Side-chain replacements in a minibinder against a HIRAN domain protein

The target is a HIRAN domain-containing protein from Microbacteriaceae.

Target sequence: MWPFKRRRAASSVPVGAVDLRGLESTRVRVKGTAHYVAQELRESMGGPVYVLRREPGNPHDGWALAVWWGEQRVGYVSAAKAAALSPLLDRVGDTFVVSGMGAYTNSTRLWVDLPKVPALRAFVGSRSVGGSSTF

Starting minibinder sequence: NEPYYTEEEREEDRYDDELREAAKRLAKRLLGGDKSAVGELTKEFLSRHEQDDAKEEFLAFVRRLLQ

Predicted complex (target, then binder):
């Protein structure tokens, strides 16, 4: 309970991150968590806020979209969702804040709220015009 | 990968696998010059999958394969 490092890690947002939490979204499972989070720690990982990080240099997929909780990578967005979202995300940044859900009773799954494509497209368009939206 | 797979996780993995295979089939048809395949194969994929943004994700992955 004290110290409150996990609360700070869960609430820590990188400088310059683009906040997506206001956008209409779909809650999806974080992929590959078994590779990044030790099994005995999975029930203590995750929380209501995650960071998505673009990995354009990923040798397996240039559209890769990593999921971080605090200072720890916990997995990835699925390849198909990353292919749809990452080209839009690249227009506004490389680090993003989303809501989600961590492990809970009888579950070690981590969940993130990804913007729906139309909502993200509108968000990106409004920022690209540098002023009021004309759409 | 790990032993805690649930039915929801199996469905997500199945969707991901089927999307990739269907997108490869469409990409092959497009590289062969058959542009009419877009409508046909997109409708076929969506007839089996009702996930949010399924069409957007499918077509985005096809475009990725054609890069």

All structures and outcomes described here are predictions from a structural model, unverified by measurement.

The first mutant carries the binder replacements Y5D, E9D and E57A. Benchmarked against the reference, meaning the best design so far and here the starting one, it ranks lower for predicted binding. In the reference, Y5 has no steady contact, E9 lies against target R29 and forms a salt bridge with target R109, and E57 rests on target A80 and pairs with target K81. Shortening one acid and removing another may cost those bridges, but the model cannot place the mutant reliably.

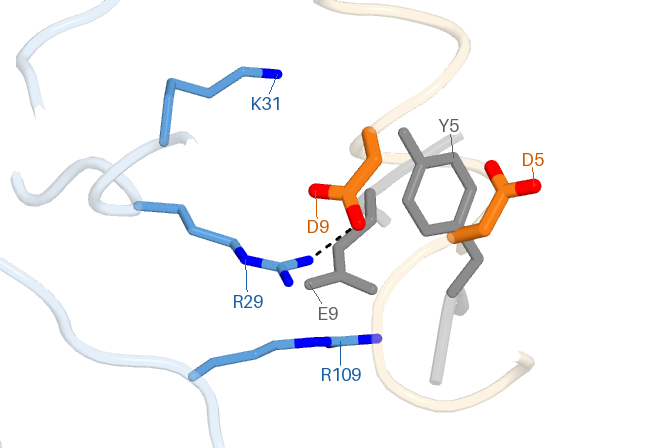
E9D and Y5D are shown near target R29, K31 and R109, with old side chains gray, new ones orange and target residues blue. In every panel, a dashed line is a polar contact in that particular model; the text goes by what most predictions agree on, which may be fewer bonds.

Under E9L with D53S, interaction with the target is expected to be strongly disfavored. Leucine cannot keep the salt bridge to target R109. Binder D53, in a loop, sits against target K116 and V117 and hydrogen-bonds to the V117 backbone, which serine may be too short to reach. The mutant's position is uncertain, and either replacement could be responsible.

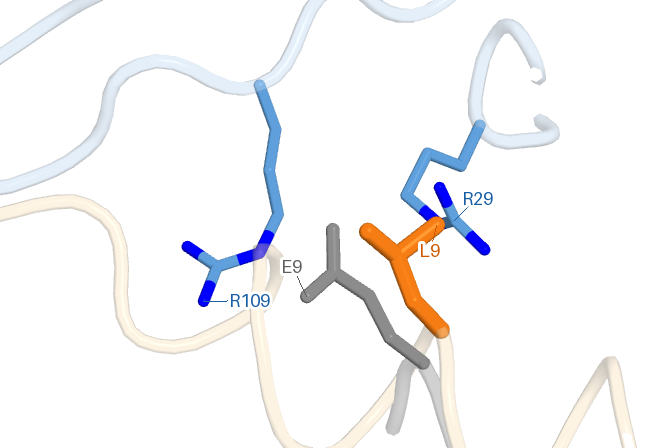
E9L is overlaid on the reference pose beside target R29 and R109.

What R63K does to predicted binding is leave it about as it is, and the reference stays. Neither arginine nor lysine at this position in binder helix 3 makes a lasting target contact, and the charge is conserved.

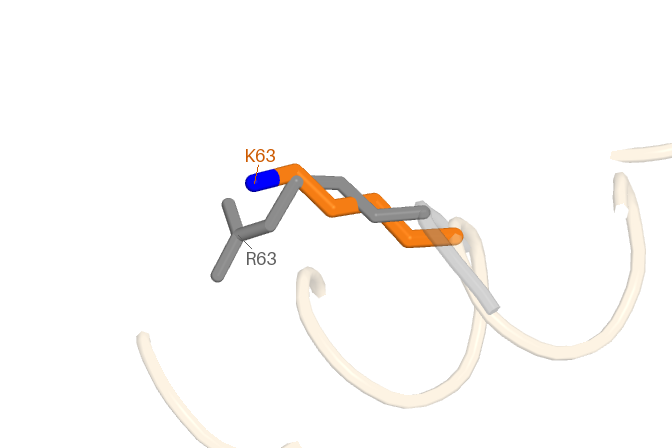
R63K is shown with no target residue near enough to draw.

Modeling suggests that, with Y5E, E12R and D53E, the binder loses much of its affinity. E12R puts a positive charge where the binder had a salt bridge to target R29, while D53E lengthens the residue that bonds to the backbone of target V117. Repulsion and poor fit are both plausible, though there is no dependable pose to check.

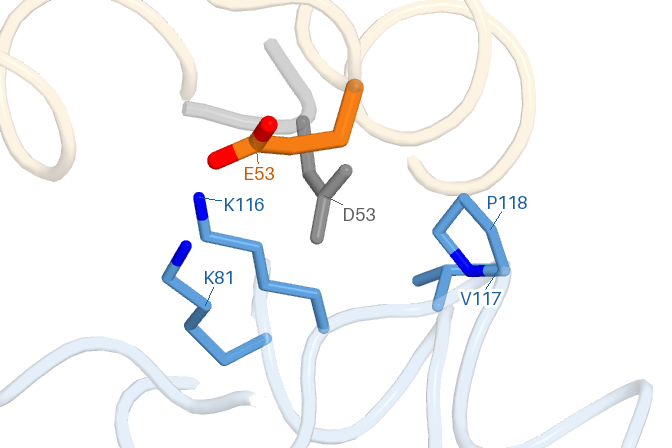
D53E is shown among target K81, K116, V117 and P118.

Compared with the reference, the E57K mutant ranks far lower for predicted binding. The glutamate pairs with target K81, so this single replacement turns opposite charges into like ones. The model finds no convincing placement, and repulsion between the lysines is the likely reason.

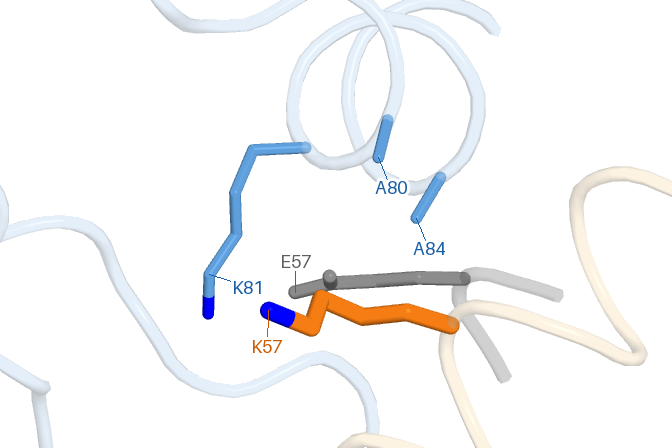
E57K is shown beside target A80, K81 and A84.

Under Y5E with E57H, interaction is predicted to be strongly favored, and this mutant becomes the reference. Where tyrosine had no steady partner, E5 forms a salt bridge with target R109. H57 still leans on target K81, but without the salt bridge or the contact with target A80. The pose also shifts: binder E12 gains contact with target V28 and a bridge to target K81, binder D16 settles against target K31, and binder E9 stops packing against target R29. The bridge from E12 may make an acid at 57 dispensable, although neither replacement can be credited alone.

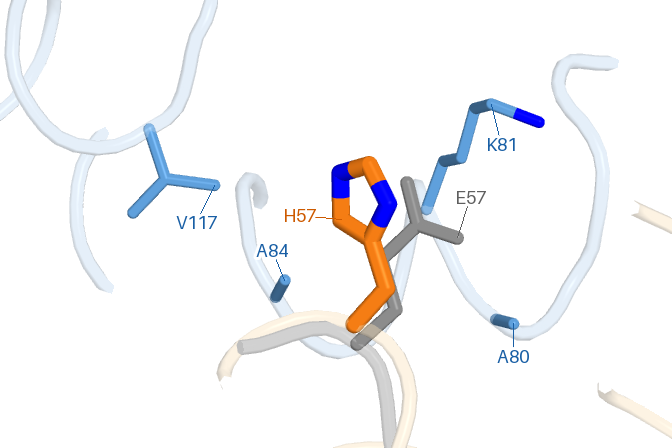
E57H is shown with target A80, K81, A84 and V117.

What D16L does to modeled binding is weaken it greatly. D16, in binder helix 1, bridges target K31 and K81, whereas leucine only grazes target K31, S78 and A80. As the binder shifts, its E9 gains a bridge to target R29, but its D13 and E56 lose theirs to target R29 and R121, respectively. A site between two lysines apparently calls for a negative charge.

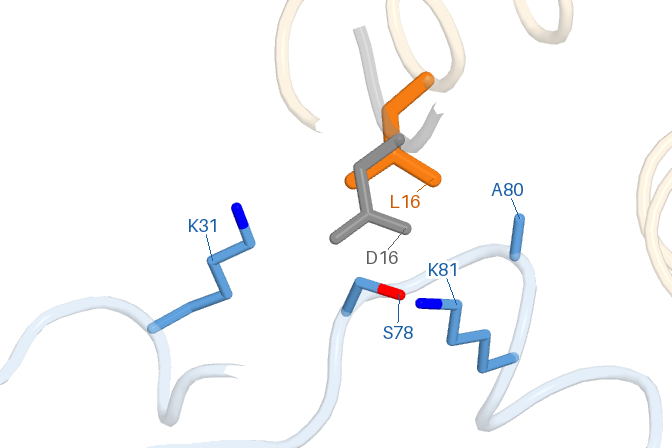
D16L is shown among target K31, S78, A80 and K81.

The model suggests that, with L19M and D52Q, the binder loses affinity. Methionine covers target A80 as leucine does. Q52 touches target T26 and K116 and removes a like-charge approach to target E24, but gives up the aspartate's salt bridge to K116. Binder D53 also stops resting on that lysine, so a looser hold there may contribute.

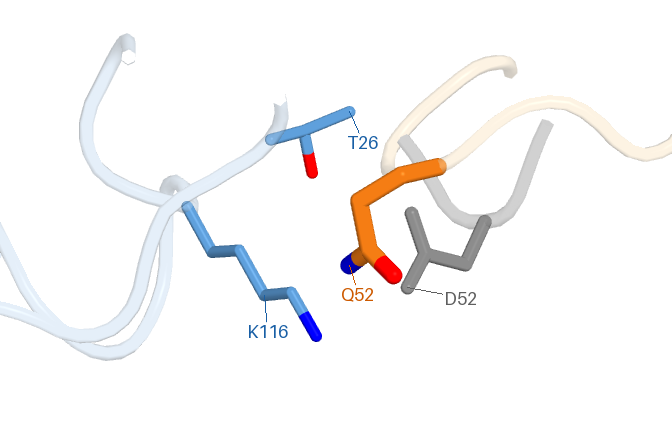
D52Q is shown near target T26 and K116, with the old binder overlaid on the new pose.

Set against the reference, the mutant with T6S, D16E and D52P ranks higher for predicted binding, and all three replacements are carried forward. Position 6 has no steady contact before or after. E16 keeps the bridge to target K81 and trades target K31 for a hydrogen bond to target S78. P52 only brushes target T26 and K116, so the salt bridge from position 52 is evidently not essential. Glutamate's reach, a stiffer loop or relief of repulsion from target E24 could each help.

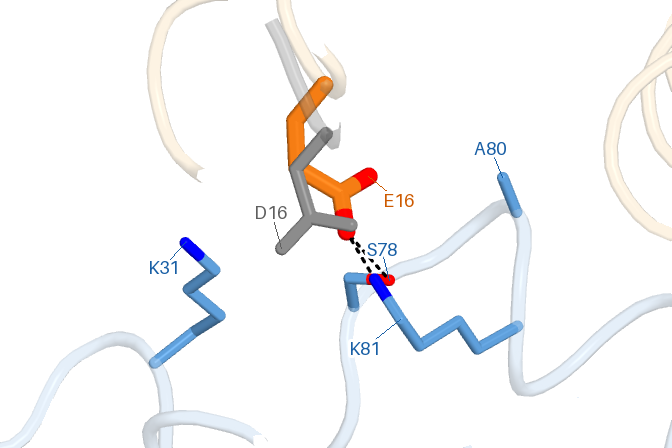
D16E is shown with target K31, S78, A80 and K81.

Under E9F, E12N and D13A, interaction is expected to be heavily disfavored. These helix 1 acids supply salt bridges: E9 to target R109, E12 to target K81, and D13 to target R29 and K31. Neutral side chains cannot form them, which probably explains why no reliable complex emerges.

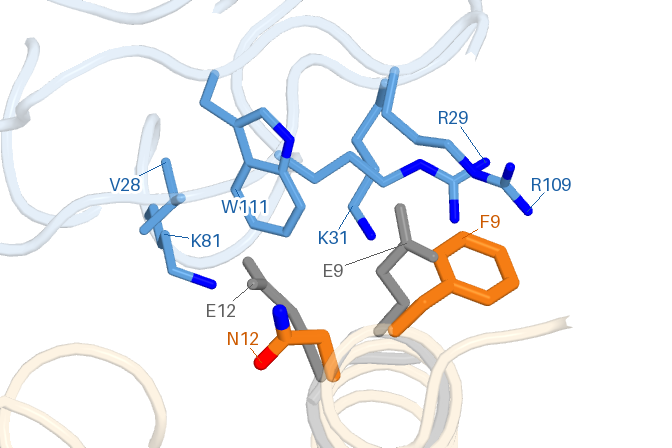
E9F and E12N are overlaid on the reference pose near target R29, K31, K81, R109 and W111.

What E5Q and E56Y together do to predicted binding is weaken it sharply. Glutamine has roughly glutamate's shape but lacks the charge that pairs with target R109, and tyrosine brings a bulky ring where E56 meets target V117. The mutant's placement is uncertain, and the two effects cannot be separated.

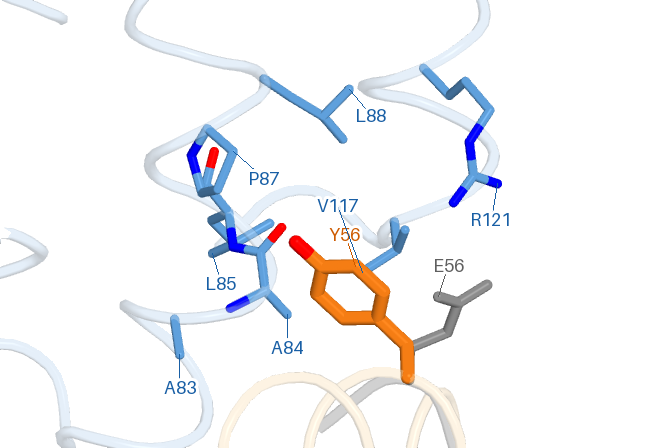
E56Y is overlaid on the reference pose near target A83, A84, V117 and R121.

Modeling indicates that, with E56L and F61I, the binder loses a great deal of affinity. In the reference, E56 lies against target V117, and the ring of F61 covers target A79 and A80. Both new residues are hydrophobic, yet no trustworthy pose results, suggesting that these nonpolar surfaces need more than a greasy partner.

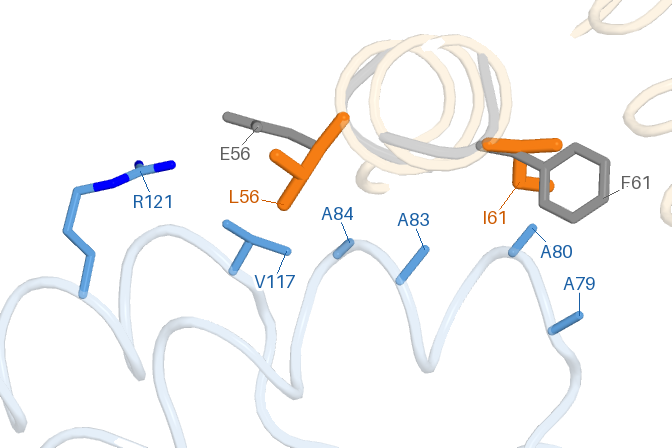
F61I and E56L are overlaid on the reference pose beside target A79, A80, V117 and R121.

Benchmarked against the reference, the mutant with D53Y, H57V and R64N ranks far lower for computed binding. It alters three attachments: D53 to the backbone of target V117, H57 to target K81, and R64 to target D61 and W63. Asparagine is short and neutral and cannot keep arginine's salt bridge to D61, but with the pose unresolved no single cause stands out.

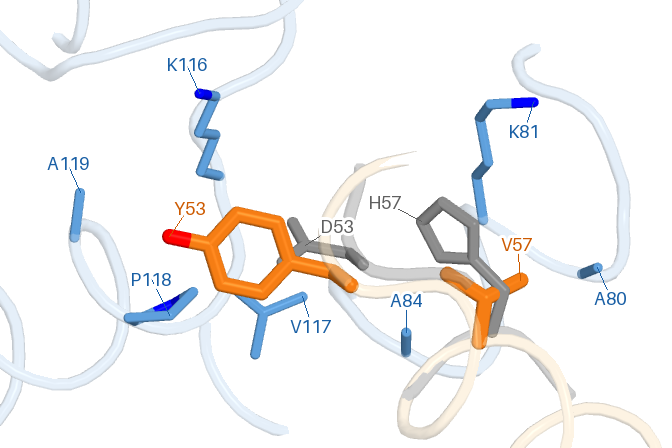
D53Y and H57V are overlaid on the reference pose near target A80, K81, K116 and V117.

Under E9R, D53E and F61L, interaction is predicted to be strongly disfavored. Binder R9 would face target R109 with a like charge, E53 may overshoot the backbone of target V117, and L61 takes the ring away from target A79 and A80. These inferences rest on the old contacts, since the new ones cannot be assigned.

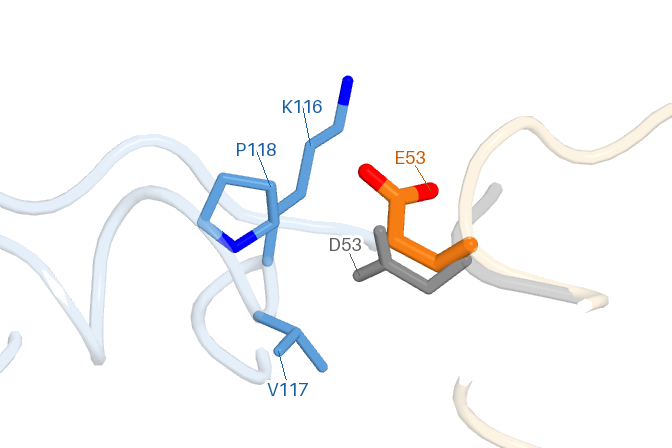
D53E is overlaid on the reference pose beside target K116, V117 and P118.

What F61Y does to predicted binding is strengthen it, and this mutant becomes the reference. Tyrosine keeps a ring on target A79 and A80. Elsewhere, the backbone of binder P3 gains a hydrogen bond to target R109, binder E5 gains one to target S107, and binder E9 leaves target W111. The added hydroxyl has no evident partner, so the local contacts do not explain the gain.

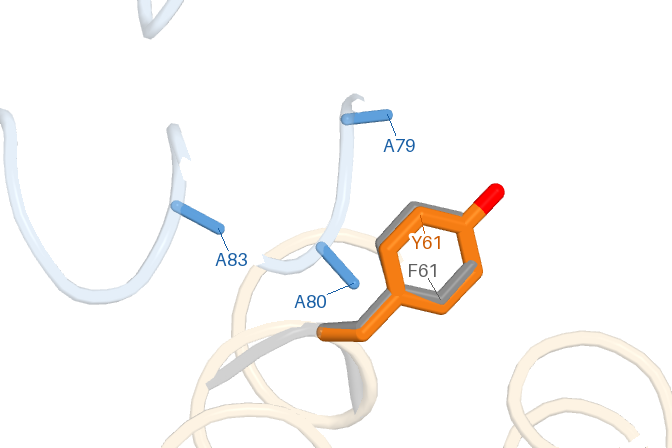
F61Y is shown against target A79, A80 and A83.

The model suggests that, with E2D and E16T, the binder loses much of its affinity. E2 bridges target R42 and R109, which the shorter aspartate may struggle to span. Threonine lacks the charge and reach with which E16 engages target K81 and S78. Either loss could matter, and the mutant has no well-defined pose.

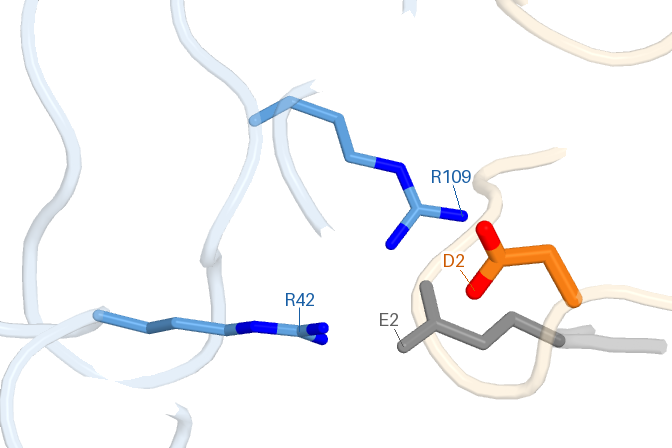
E2D is overlaid on the reference pose near target R42 and R109.

Compared with the reference, the mutant with L19V and E50R ranks far lower for predicted binding. L19 rests on target A80, and valine is both shorter and less suited to a helix. E50 has no steady contact, but arginine makes the binder less negative against a basic site. Both explanations are tentative, as the model cannot settle on a placement.

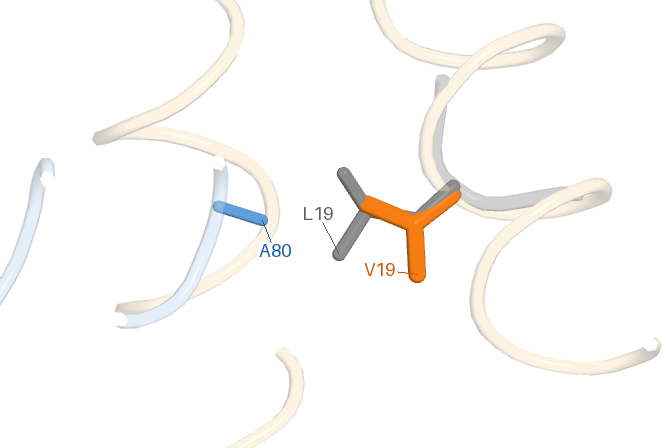
L19V is overlaid on the reference pose beside target A80.

Under Y61W, interaction is expected to be strongly disfavored. Tryptophan still covers target A79 and A80, but binder R64 loses its contact with target W63. The larger ring may disturb the neighboring packing, although so small a change in contacts hardly accounts for so large a drop.

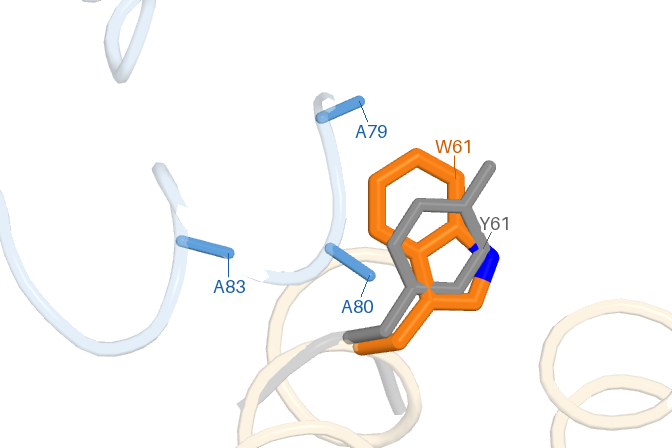
Y61W is shown against target A79, A80 and A83.

The best design overall carries Y5E, T6S, D16E, D52P, E57H and F61Y. It ranks far above the start for predicted binding, and its interface is modeled with confidence.

Final sequence: NEPYESEEEREEDRYEDELREAAKRLAKRLLGGDKSAVGELTKEFLSRHEQPDAKEHFLAYVRRLLQ

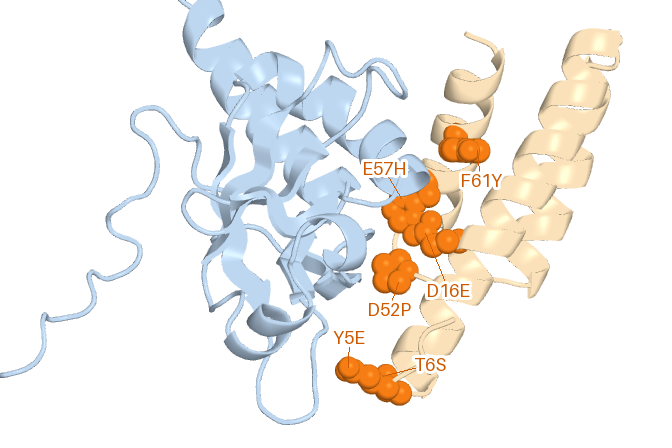
The whole final complex is shown with the target pale blue, the binder pale orange and the side chains that differ from the start as orange spheres.

The predictions favor a binder that meets this target's arginines and lysines with acids. Binder E2, E5 and E9 gather around target R109, while E9, E12, D13 and E16 in helix 1 pair among target R29, K31 and K81. Further along, binder D53 holds the backbone of target V117, E56 pairs with target R121, and R64 supplies a positive partner for target D61. Many of these positions change only in combination, so their individual weights are uncertain.

Over the target's alanines, the favored design places L19 on A80, A60 on A83 and A84, and a single aromatic ring at 61 on A79 and A80, with tyrosine preferred to phenylalanine. Its H57 rests on target K81. The clearest things to avoid, each isolated by a single replacement, are lysine at binder position 57, leucine at 16 and tryptophan at 61. With less certainty, the predictions also argue against neutralizing or reversing the helix 1 acids, replacing D53, or putting an aliphatic side chain at 61.